Mutational analysis of a nanobody designed against a Marivirga rhodanese-like protein

The starting design was a nanobody that sat against a largely loop-built surface of a rhodanese-like domain-containing protein from Marivirga, using all three CDR loops and part of its framework. All structures and binding changes came from a computational model that assessed predicted interfaces, and none was measured.

Target sequence: MPNYKNLTIQEFDQGIKENPEAIILDVRTPSEFASGHLEHAVNAPNISEAISSLDPEKEYFVHCRVGGRSAVTAQYLSMKGFKNINNLNDSIDNTSLKLHKSSVKVA

Starting nanobody sequence: QVQLVESGGGLVRTGGSLRLSCAASGSTSSDKLFKWYRQAPGLQREWIATIFSPRLIGYASSVEGRFTGSRENEETVYLYLNNLEPEDTAVYYCEVFVYRTREDYWGQGTQVTVSS

Folding the sequences together gives this model.
């Protein structure tokens, strides 16, 4: 069985705060990421193309919108020998972390 | 302590292209996350790209398909600005986030001016 953790939003947000070297993988589509994302998140909508750029020894916090796509990604990474994978099993909309929003309304 | 140097800005006609570069200097063994922003006069700073690795790059919708980020190594990223429009006129800033220290560093910016 792949070995990854499923986290609540509170565990996810706290884990990021407690581990300064944690890498946040946002596996939503590029347009979802562009509309708003966690500060310092990395967009990885196609993990199979990105995996060679990732260090398997690092700690990863993986999320999508509500936990489905990110669970698939977490399973894939665990099967590839990644050792420290944390999946958000909740809506990212419930985060207490700072969001980066890219929209600028025309005044 | 990390210092950033942006370069590559300038004046270009509509439809033109520029390559911006951002070089981080300073000794560190930490992973880094590079981001590009721009700020036109009187507007809020706009995030435009996040660069983690050659294969992990995200873009704002306002520039997707026209701008391309790349990462040459641990210290250097580029932003290729293609098919430029007058609305792309802004000061372009590079930010680096150093994971180990959780510190953000900013360059002083490079001006891009697109004439009609």
């Amino acid at each position: 069985m792949p070995n990854y953790k499923n986290l609540t939003i509170q565990e996810f947000d706290q884990g990021i705060k407690e581990n300064p070297e944690a890498i946040i993988l946002d596996v939503r589509t590029p347009s979802e990421f562009a509309s708003g994302h966690l500060e310092h998140a990395v967009n990885a909508p196609n993990i199979s193309e990105a995996i060679s750029s990732l260090d398997p020894e690092k700690e990863y916090f993986v999320h999508c919108r509500v936990g489905g796509r990110s669970a698939v990604t977490a399973q894939y990474l665990s099967m590839k020998g990644f050792k420290n994978i944390n999946n958000l099993n909740d809506s990212i909309d419930n985060t207490s972390l700072k969001l980066h929003k890219s929209s600028v309304k025309v005044a | 302590q990390v210092q950033l140097v942006e370069s590559g800005g300038g004046l270009v006609r509509t439809g033109g292209s520029l390559r911006l570069s951002c070089a981080a200097s300073g000794s560190t063994s930490s992973d880094k996350l590079f981001k590009w922003y721009r700020q036109a006069p009187g507007l809020q700073r706009e995030w435009i790209a996040t660069i983690f690795s050659p294969r992990l790059i995200g873009y704002a919708s306002s520039v997707e398909g026209r701008f391309t980020g790349s990462r040459e190594n641990e210290e250097t990223v580029y932003l290729y600005l293609n098919n430029l429009e007058p609305e792309d006129t802004a000061v372009y800033y590079c930010e680096v986030f150093v994971y180990r220290t959780r510190e953000d560093y900013w360059g002083q910016g490079t001006q891009v001016t697109v004439s009609s």

Residues were numbered sequentially along each chain, without an antibody numbering scheme. Target His40 was surrounded by binder Leu33, Lys35, Phe97 and Asp104. In CDR2, Phe52 and Leu56 covered a hydrophobic patch around target Val42, while framework Trp47 lay against target Phe33, Ala34, His37 and His100. In CDR3, Tyr99 rested along target Glu21, Ala22 and Ile23. Each step mutated the current lead, initially this design, and was compared with it.

In step 1, the CDR3 mutation F97L was predicted to be severely damaging and was dropped. Binder Phe97 had rested against target His40, and with leucine the nanobody could not be placed reliably. Leucine is hydrophobic but has no flat ring, which may have mattered next to a histidine.

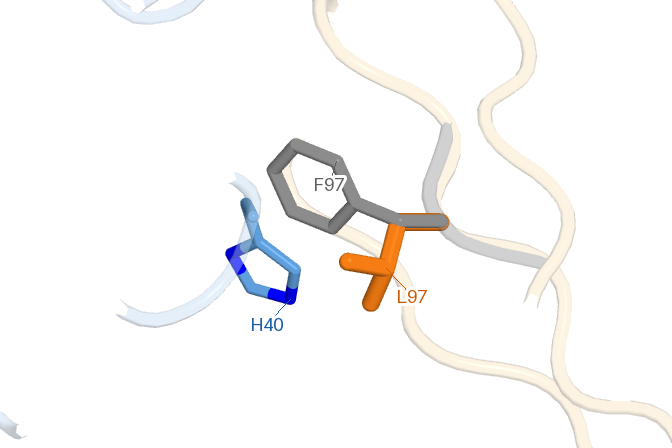
F97L overlaid on the earlier pose beside target His40, with the old side chain gray, the new one orange and the target blue. Each close-up shows one of several predicted models, with close polar atoms joined by dashes; the description keeps to bonds found in a majority of the models.

Step 2 introduced R55P in CDR2, and predicted affinity rose. Binder Arg55 had only grazed target Glu49, Ser52 and Ser53, whereas proline settled against target Ala50. The hydrogen bond to target Ser53 passed from binder Ser53 to the backbone of binder Pro54. A compact residue probably fitted this helical surface better than a long, positively charged one. The variant became the current lead.

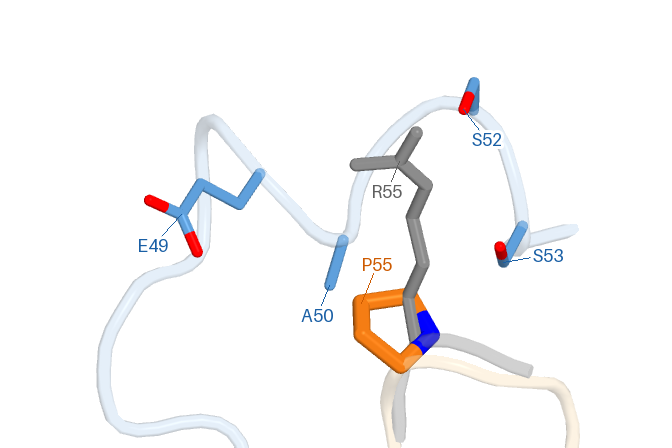
R55P with target Glu49, Ala50, Ser52 and Ser53.

With D104A in CDR3, step 3, the modelled interface deteriorated sharply, and the lead was unchanged. Binder Asp104 had hydrogen-bonded to target His40, despite lying near the like charge of target Glu39. The alanine variant had no dependable binding geometry, suggesting that losing the polar group cost more than relieving the repulsion gained.

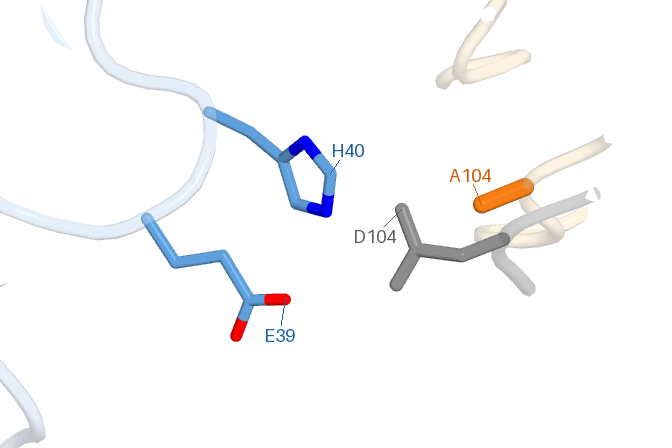
D104A with target Glu39 and His40.

The CDR2 mutation L56Q, in step 4, was expected to reduce affinity greatly and was discarded. Binder Leu56 had nestled among target Val42, Ala44, Ala50 and Leu54, and glutamine left the position of the nanobody uncertain. Those nonpolar side chains offer an amide no hydrogen bonds, so burying it there was probably costly.

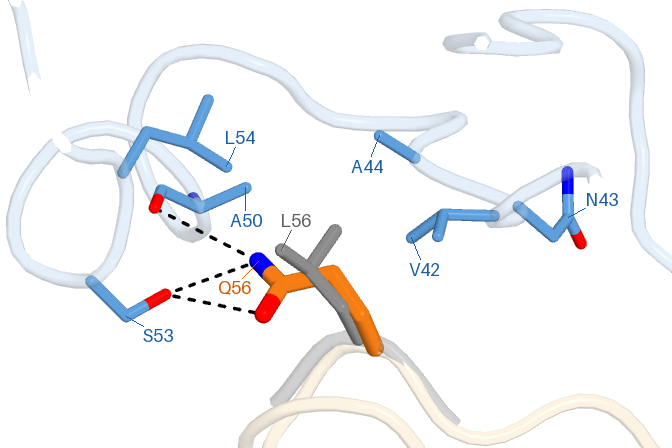
L56Q among target Val42, Ala44, Ala50 and Leu54.

Step 5 combined D31L in CDR1 with D104S, and the modelled interaction got stronger. Binder residue 31 exchanged a salt bridge to target Lys58 for hydrophobic contact with target Ile23. Binder Ser104 only brushed target His40, without the former hydrogen bond, but it remained polar and put no negative charge beside target Glu39. Either mutation could have supplied the gain, and both were carried forward.

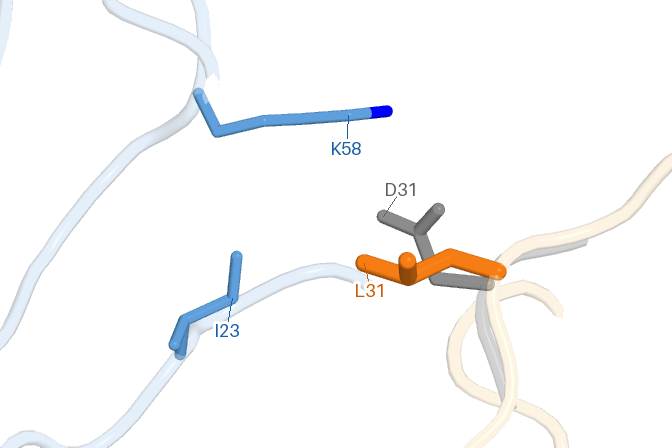
D31L with target Ile23 and Lys58.

Predicted affinity fell with S104N in step 6, so serine stayed. Both side chains made only marginal contact with target His40. The larger amide may have been harder to accommodate, but the contacts did not explain the loss.

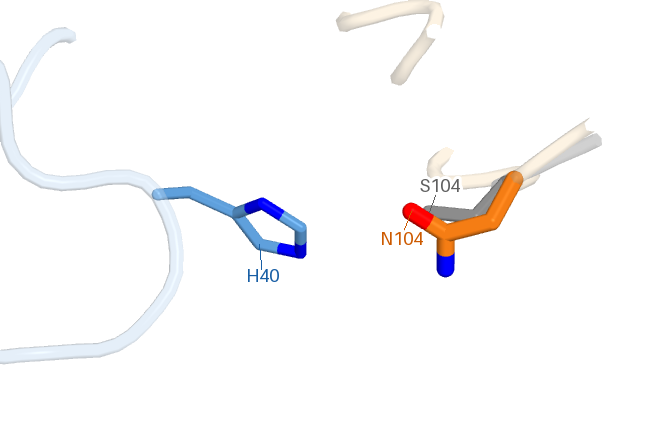
S104N beside target His40.

In step 7, P54T was made in CDR2 and the modelled interface improved, giving a new lead. Binder Thr54 had no lasting target contact, and the hydrogen bond to target Ser53 returned from the backbone at this position to binder Ser53. Binder Phe52 now reached target Leu54 and framework Arg45 reached target Val106, although binder Trp47 left target Ala34. The benefit appeared indirect, perhaps because removing one of two adjacent prolines let the loop relax.

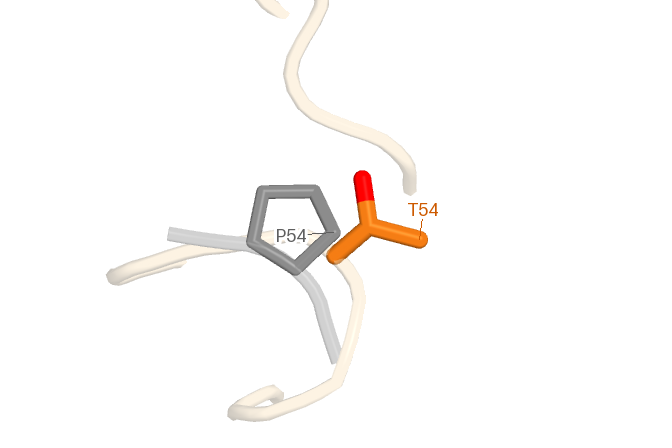
P54T, with no target residue near enough to be drawn.

F97Y, in step 8, was predicted to be tolerated, with no clear gain, and was not adopted. Tyrosine lay against target His40 as phenylalanine had, consistent with the ring being the useful feature. Nearby, binder Tyr99 lost contact with target Ala22, and binder Arg102 moved its hydrogen bond from the backbone of target Pro20 to that of Lys17.

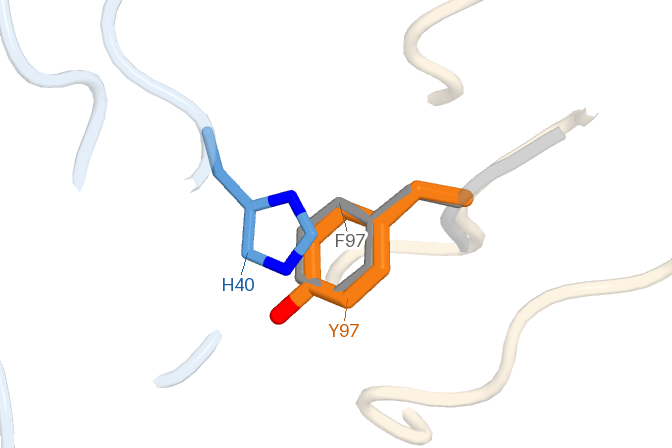
F97Y beside target His40.

Step 9 made F97A, and the modelled interaction got much weaker. With only a methyl group replacing the ring that had covered target His40, no convincing complex emerged. This again pointed to a need for a broad aromatic surface, and binder Phe97 was retained.

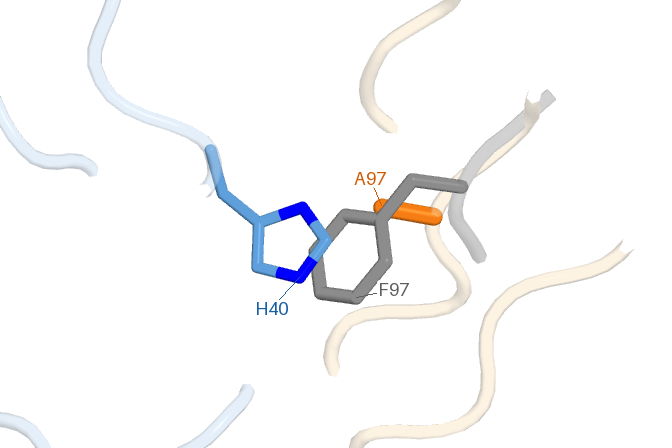
F97A beside target His40.

After F52L in step 10, predicted affinity fell steeply, and the lead stood. Binder Phe52 had spanned target Ile23, Val42 and Leu54, but leucine reached only Val42. The smaller side chain apparently could not cover the width of this hydrophobic patch.

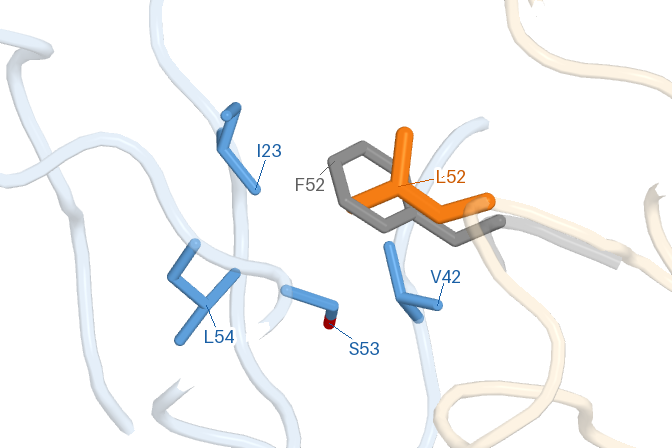
F52L with target Ile23, Val42, Ser53 and Leu54.

Y59V in CDR2, step 11, left predicted affinity about the same and was not kept. Tyrosine and valine each merely skimmed target Ala34, suggesting that this peripheral position contributed little. A salt bridge appeared between binder Arg100 and target Glu21 without a net benefit.

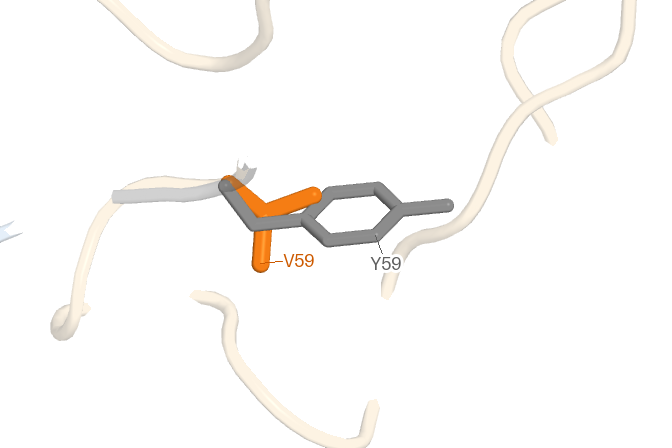
Y59V, with no target residue close enough to appear.

In step 12, F97I was predicted to be strongly damaging and was rejected. Isoleucine still touched target His40, but binder Arg45 lost contact with target Val106, binder Tyr99 left target Ala22, and binder Arg102 lost its hydrogen bond to target Pro20. A branched aliphatic side chain seemed unable to support the surrounding interface as a ring did.

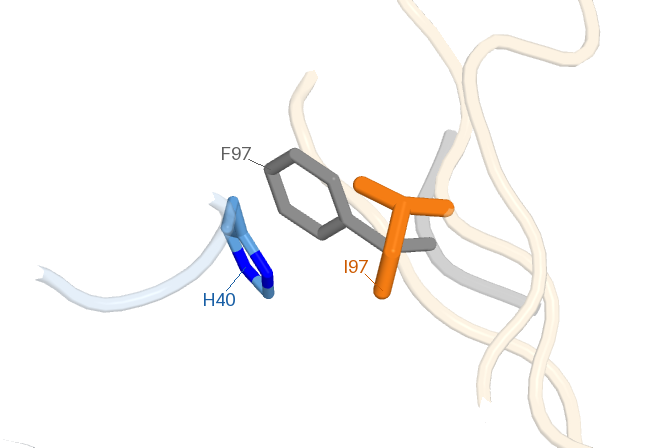
F97I beside target His40.

Step 13 paired G58S in CDR2 with R100S in CDR3; the modelled interface deteriorated, and neither was kept. Binder Ser58 pressed on target Phe33, which glycine had hardly reached, while binder residue 100 stayed at the fringe of target Pro20 and Glu21. Binder Trp47 regained target Ala34 but lost its packing and backbone hydrogen bond with target Ser102, and the backbone bond between binder Arg45 and target Val104 also disappeared. Added bulk at position 58 may have displaced the framework, although the two mutations were not separated.

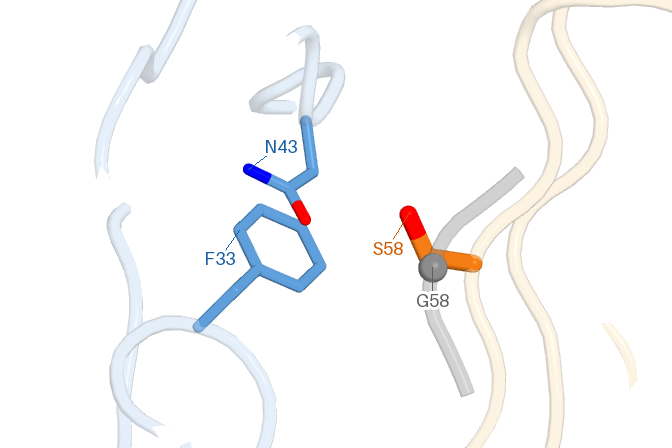
G58S with target Phe33 and Asn43.

Together, L56I and the CDR3 mutation R102D in step 14 were expected to reduce affinity substantially, and the lead was retained. Isoleucine kept target Val42, Ala50 and Leu54 but missed Ala44. Aspartate stayed against target Pro20 but could not donate the hydrogen bond that arginine had made to its backbone. Binder Pro55 and Tyr99 lost target Ala50 and Ala22, respectively, while binder Leu33 gained target Val42. The altered branching, the charge reversal or both could have been responsible.

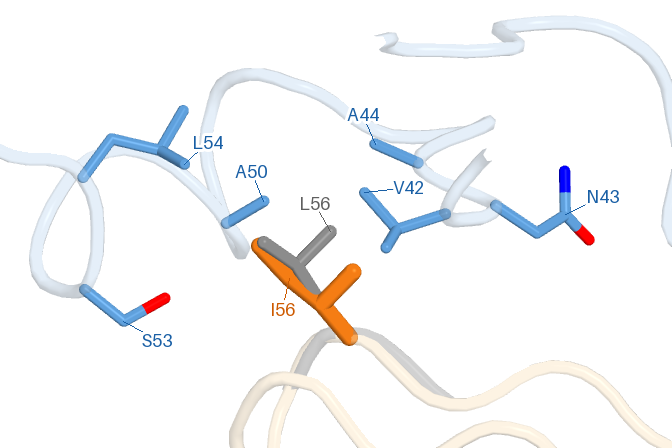
L56I among target Val42, Ala44, Ala50 and Leu54.

The modelled interaction got far weaker with the CDR1 mutation L33F in step 15, which was set aside. Binder Leu33 had lain against target His40, whereas the phenylalanine variant found no well-defined placement. The space beside the histidine was possibly too tight for a larger residue here.

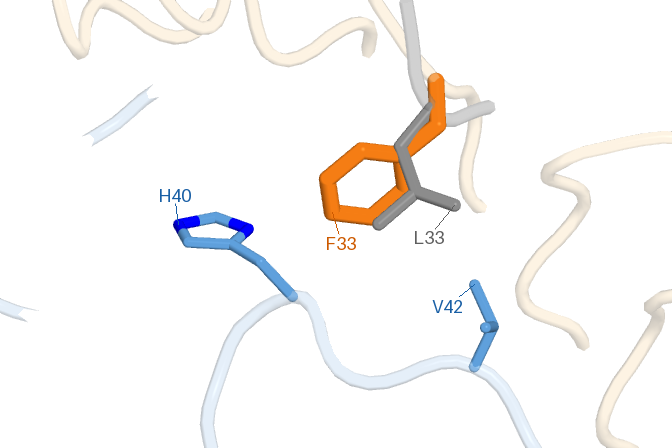
L33F with target His40 and Val42.

Step 16 combined L56P with Y99N, and predicted affinity fell heavily, so neither was carried forward. Binder Leu56 had filled the patch around target Val42, and binder Tyr99 had covered target Glu21 through Ile23. The double mutant could not be positioned with confidence. Both replacements offered less packing surface, and proline may have distorted CDR2, but their separate effects remained unknown.

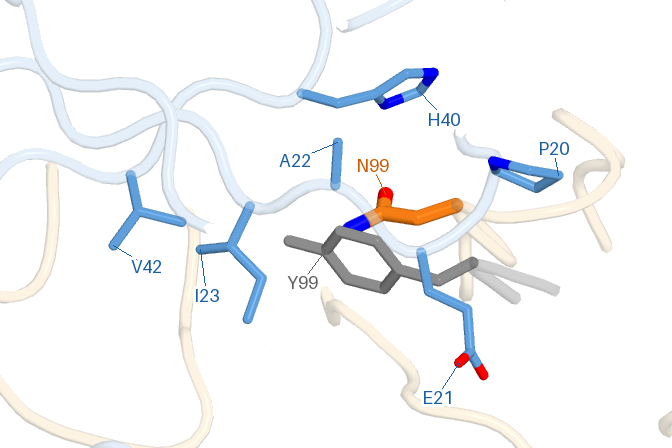
Y99N overlaid on the earlier pose, with target Pro20, Glu21, Ala22 and Ile23.

In step 17, F52Y was predicted to be tolerated but offered no advantage, and phenylalanine stayed. Tyrosine preserved the contacts with target Ile23, Val42 and Leu54, supporting the inference that this position needed the reach of an aromatic ring. Binder Arg102 switched its hydrogen bond from the backbone of target Pro20 to that of Lys17.

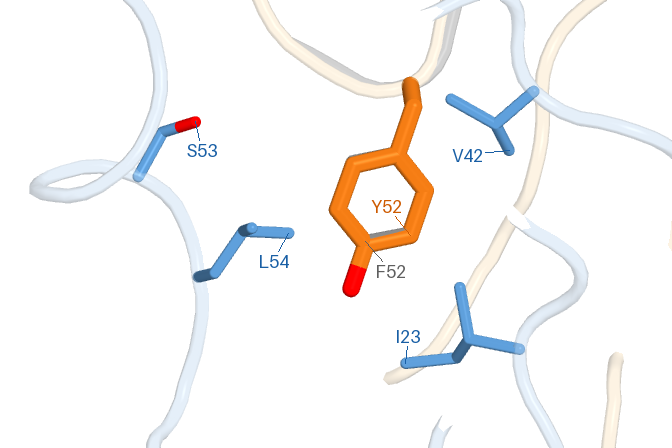
F52Y with target Ile23, Val42, Ser53 and Leu54.

With S104R in step 18, the modelled interface deteriorated markedly, and the mutation was dropped. Where serine had lightly touched target His40, arginine formed a salt bridge with target Glu39. However, the nanobody shifted: binder Lys35 lost its hydrogen bond to target His40, and binder Arg45 lost its backbone bond to target Val104 and its contact with Val106. Accommodating the long side chain apparently cost more than the charge pair returned.

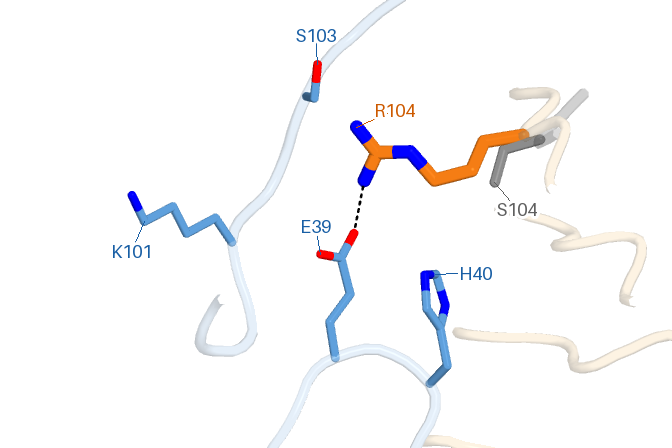
S104R with target Glu39, His40, Lys101 and Ser103.

P55E, in step 19, left the modelled interaction essentially unchanged and did not replace the lead. Proline had rested against target Ala50 and Ser53; glutamate kept the former contact and hydrogen-bonded to the latter. Binder Arg100 also gained a salt bridge with target Glu21. The proline ring therefore seemed dispensable, and the gain in step 2 may have owed more to replacing arginine with a residue that met target Ala50.

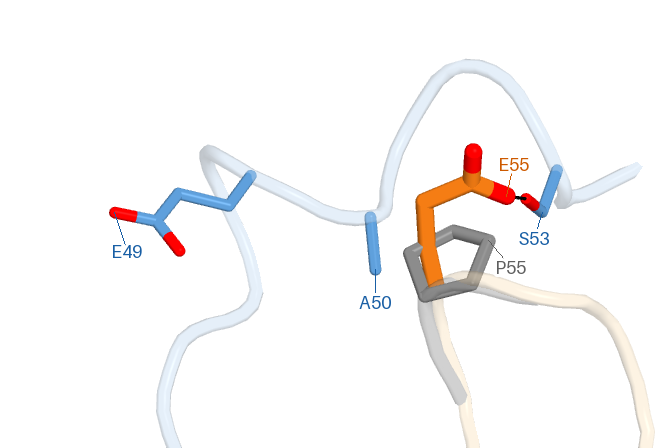
P55E with target Glu49, Ala50 and Ser53.

The best design overall was the lead from step 7, carrying D31L, P54T, R55P and D104S. Its predicted affinity was far higher than that of the starting design, and its interface was modelled with confidence.

Final nanobody sequence: QVQLVESGGGLVRTGGSLRLSCAASGSTSSLKLFKWYRQAPGLQREWIATIFSTPLIGYASSVEGRFTGSRENEETVYLYLNNLEPEDTAVYYCEVFVYRTRESYWGQGTQVTVSS

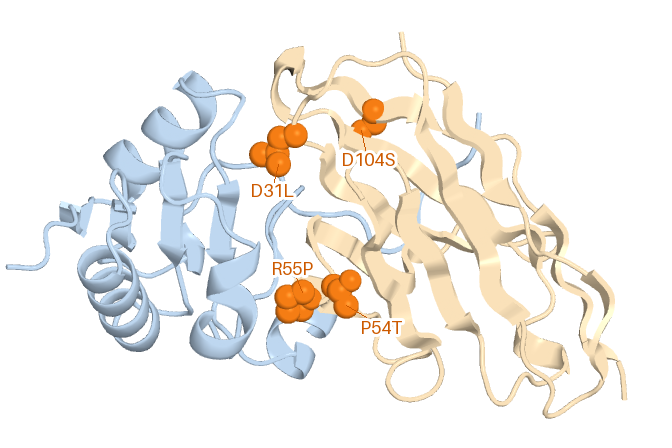
The final complex, with the target pale blue, the binder pale orange and the side chains changed from the start as orange spheres.

Around target His40, the predictions favored an aromatic ring at binder position 97, either phenylalanine or tyrosine, and leucine over phenylalanine at 33, with Lys35 supplying a hydrogen bond. At binder position 104 they favored small, polar serine, although its gain over aspartate was seen only together with Leu31, which met target Ile23. The hydrophobic patch around target Val42 was best served by an aromatic residue at binder position 52 and leucine at 56. In the same loop, proline or glutamate suited position 55, and threonine was preferred to proline at 54 when Pro55 followed it. Binder Tyr99 and Arg102 held the target stretch from Pro20 to Ile23, and framework Arg45 and Trp47 paired with the backbone of target Val104 and Ser102, though none of these four binder residues was mutated alone.

The predictions disfavored aliphatic residues at binder position 97, leucine at 52, polar glutamine at 56, added bulk at 33, and alanine, asparagine or arginine at 104. Overall, they favored preserving the close fit around target His40, the coverage of the hydrophobic patch and the framework backbone bonds over adding salt bridges at the rim.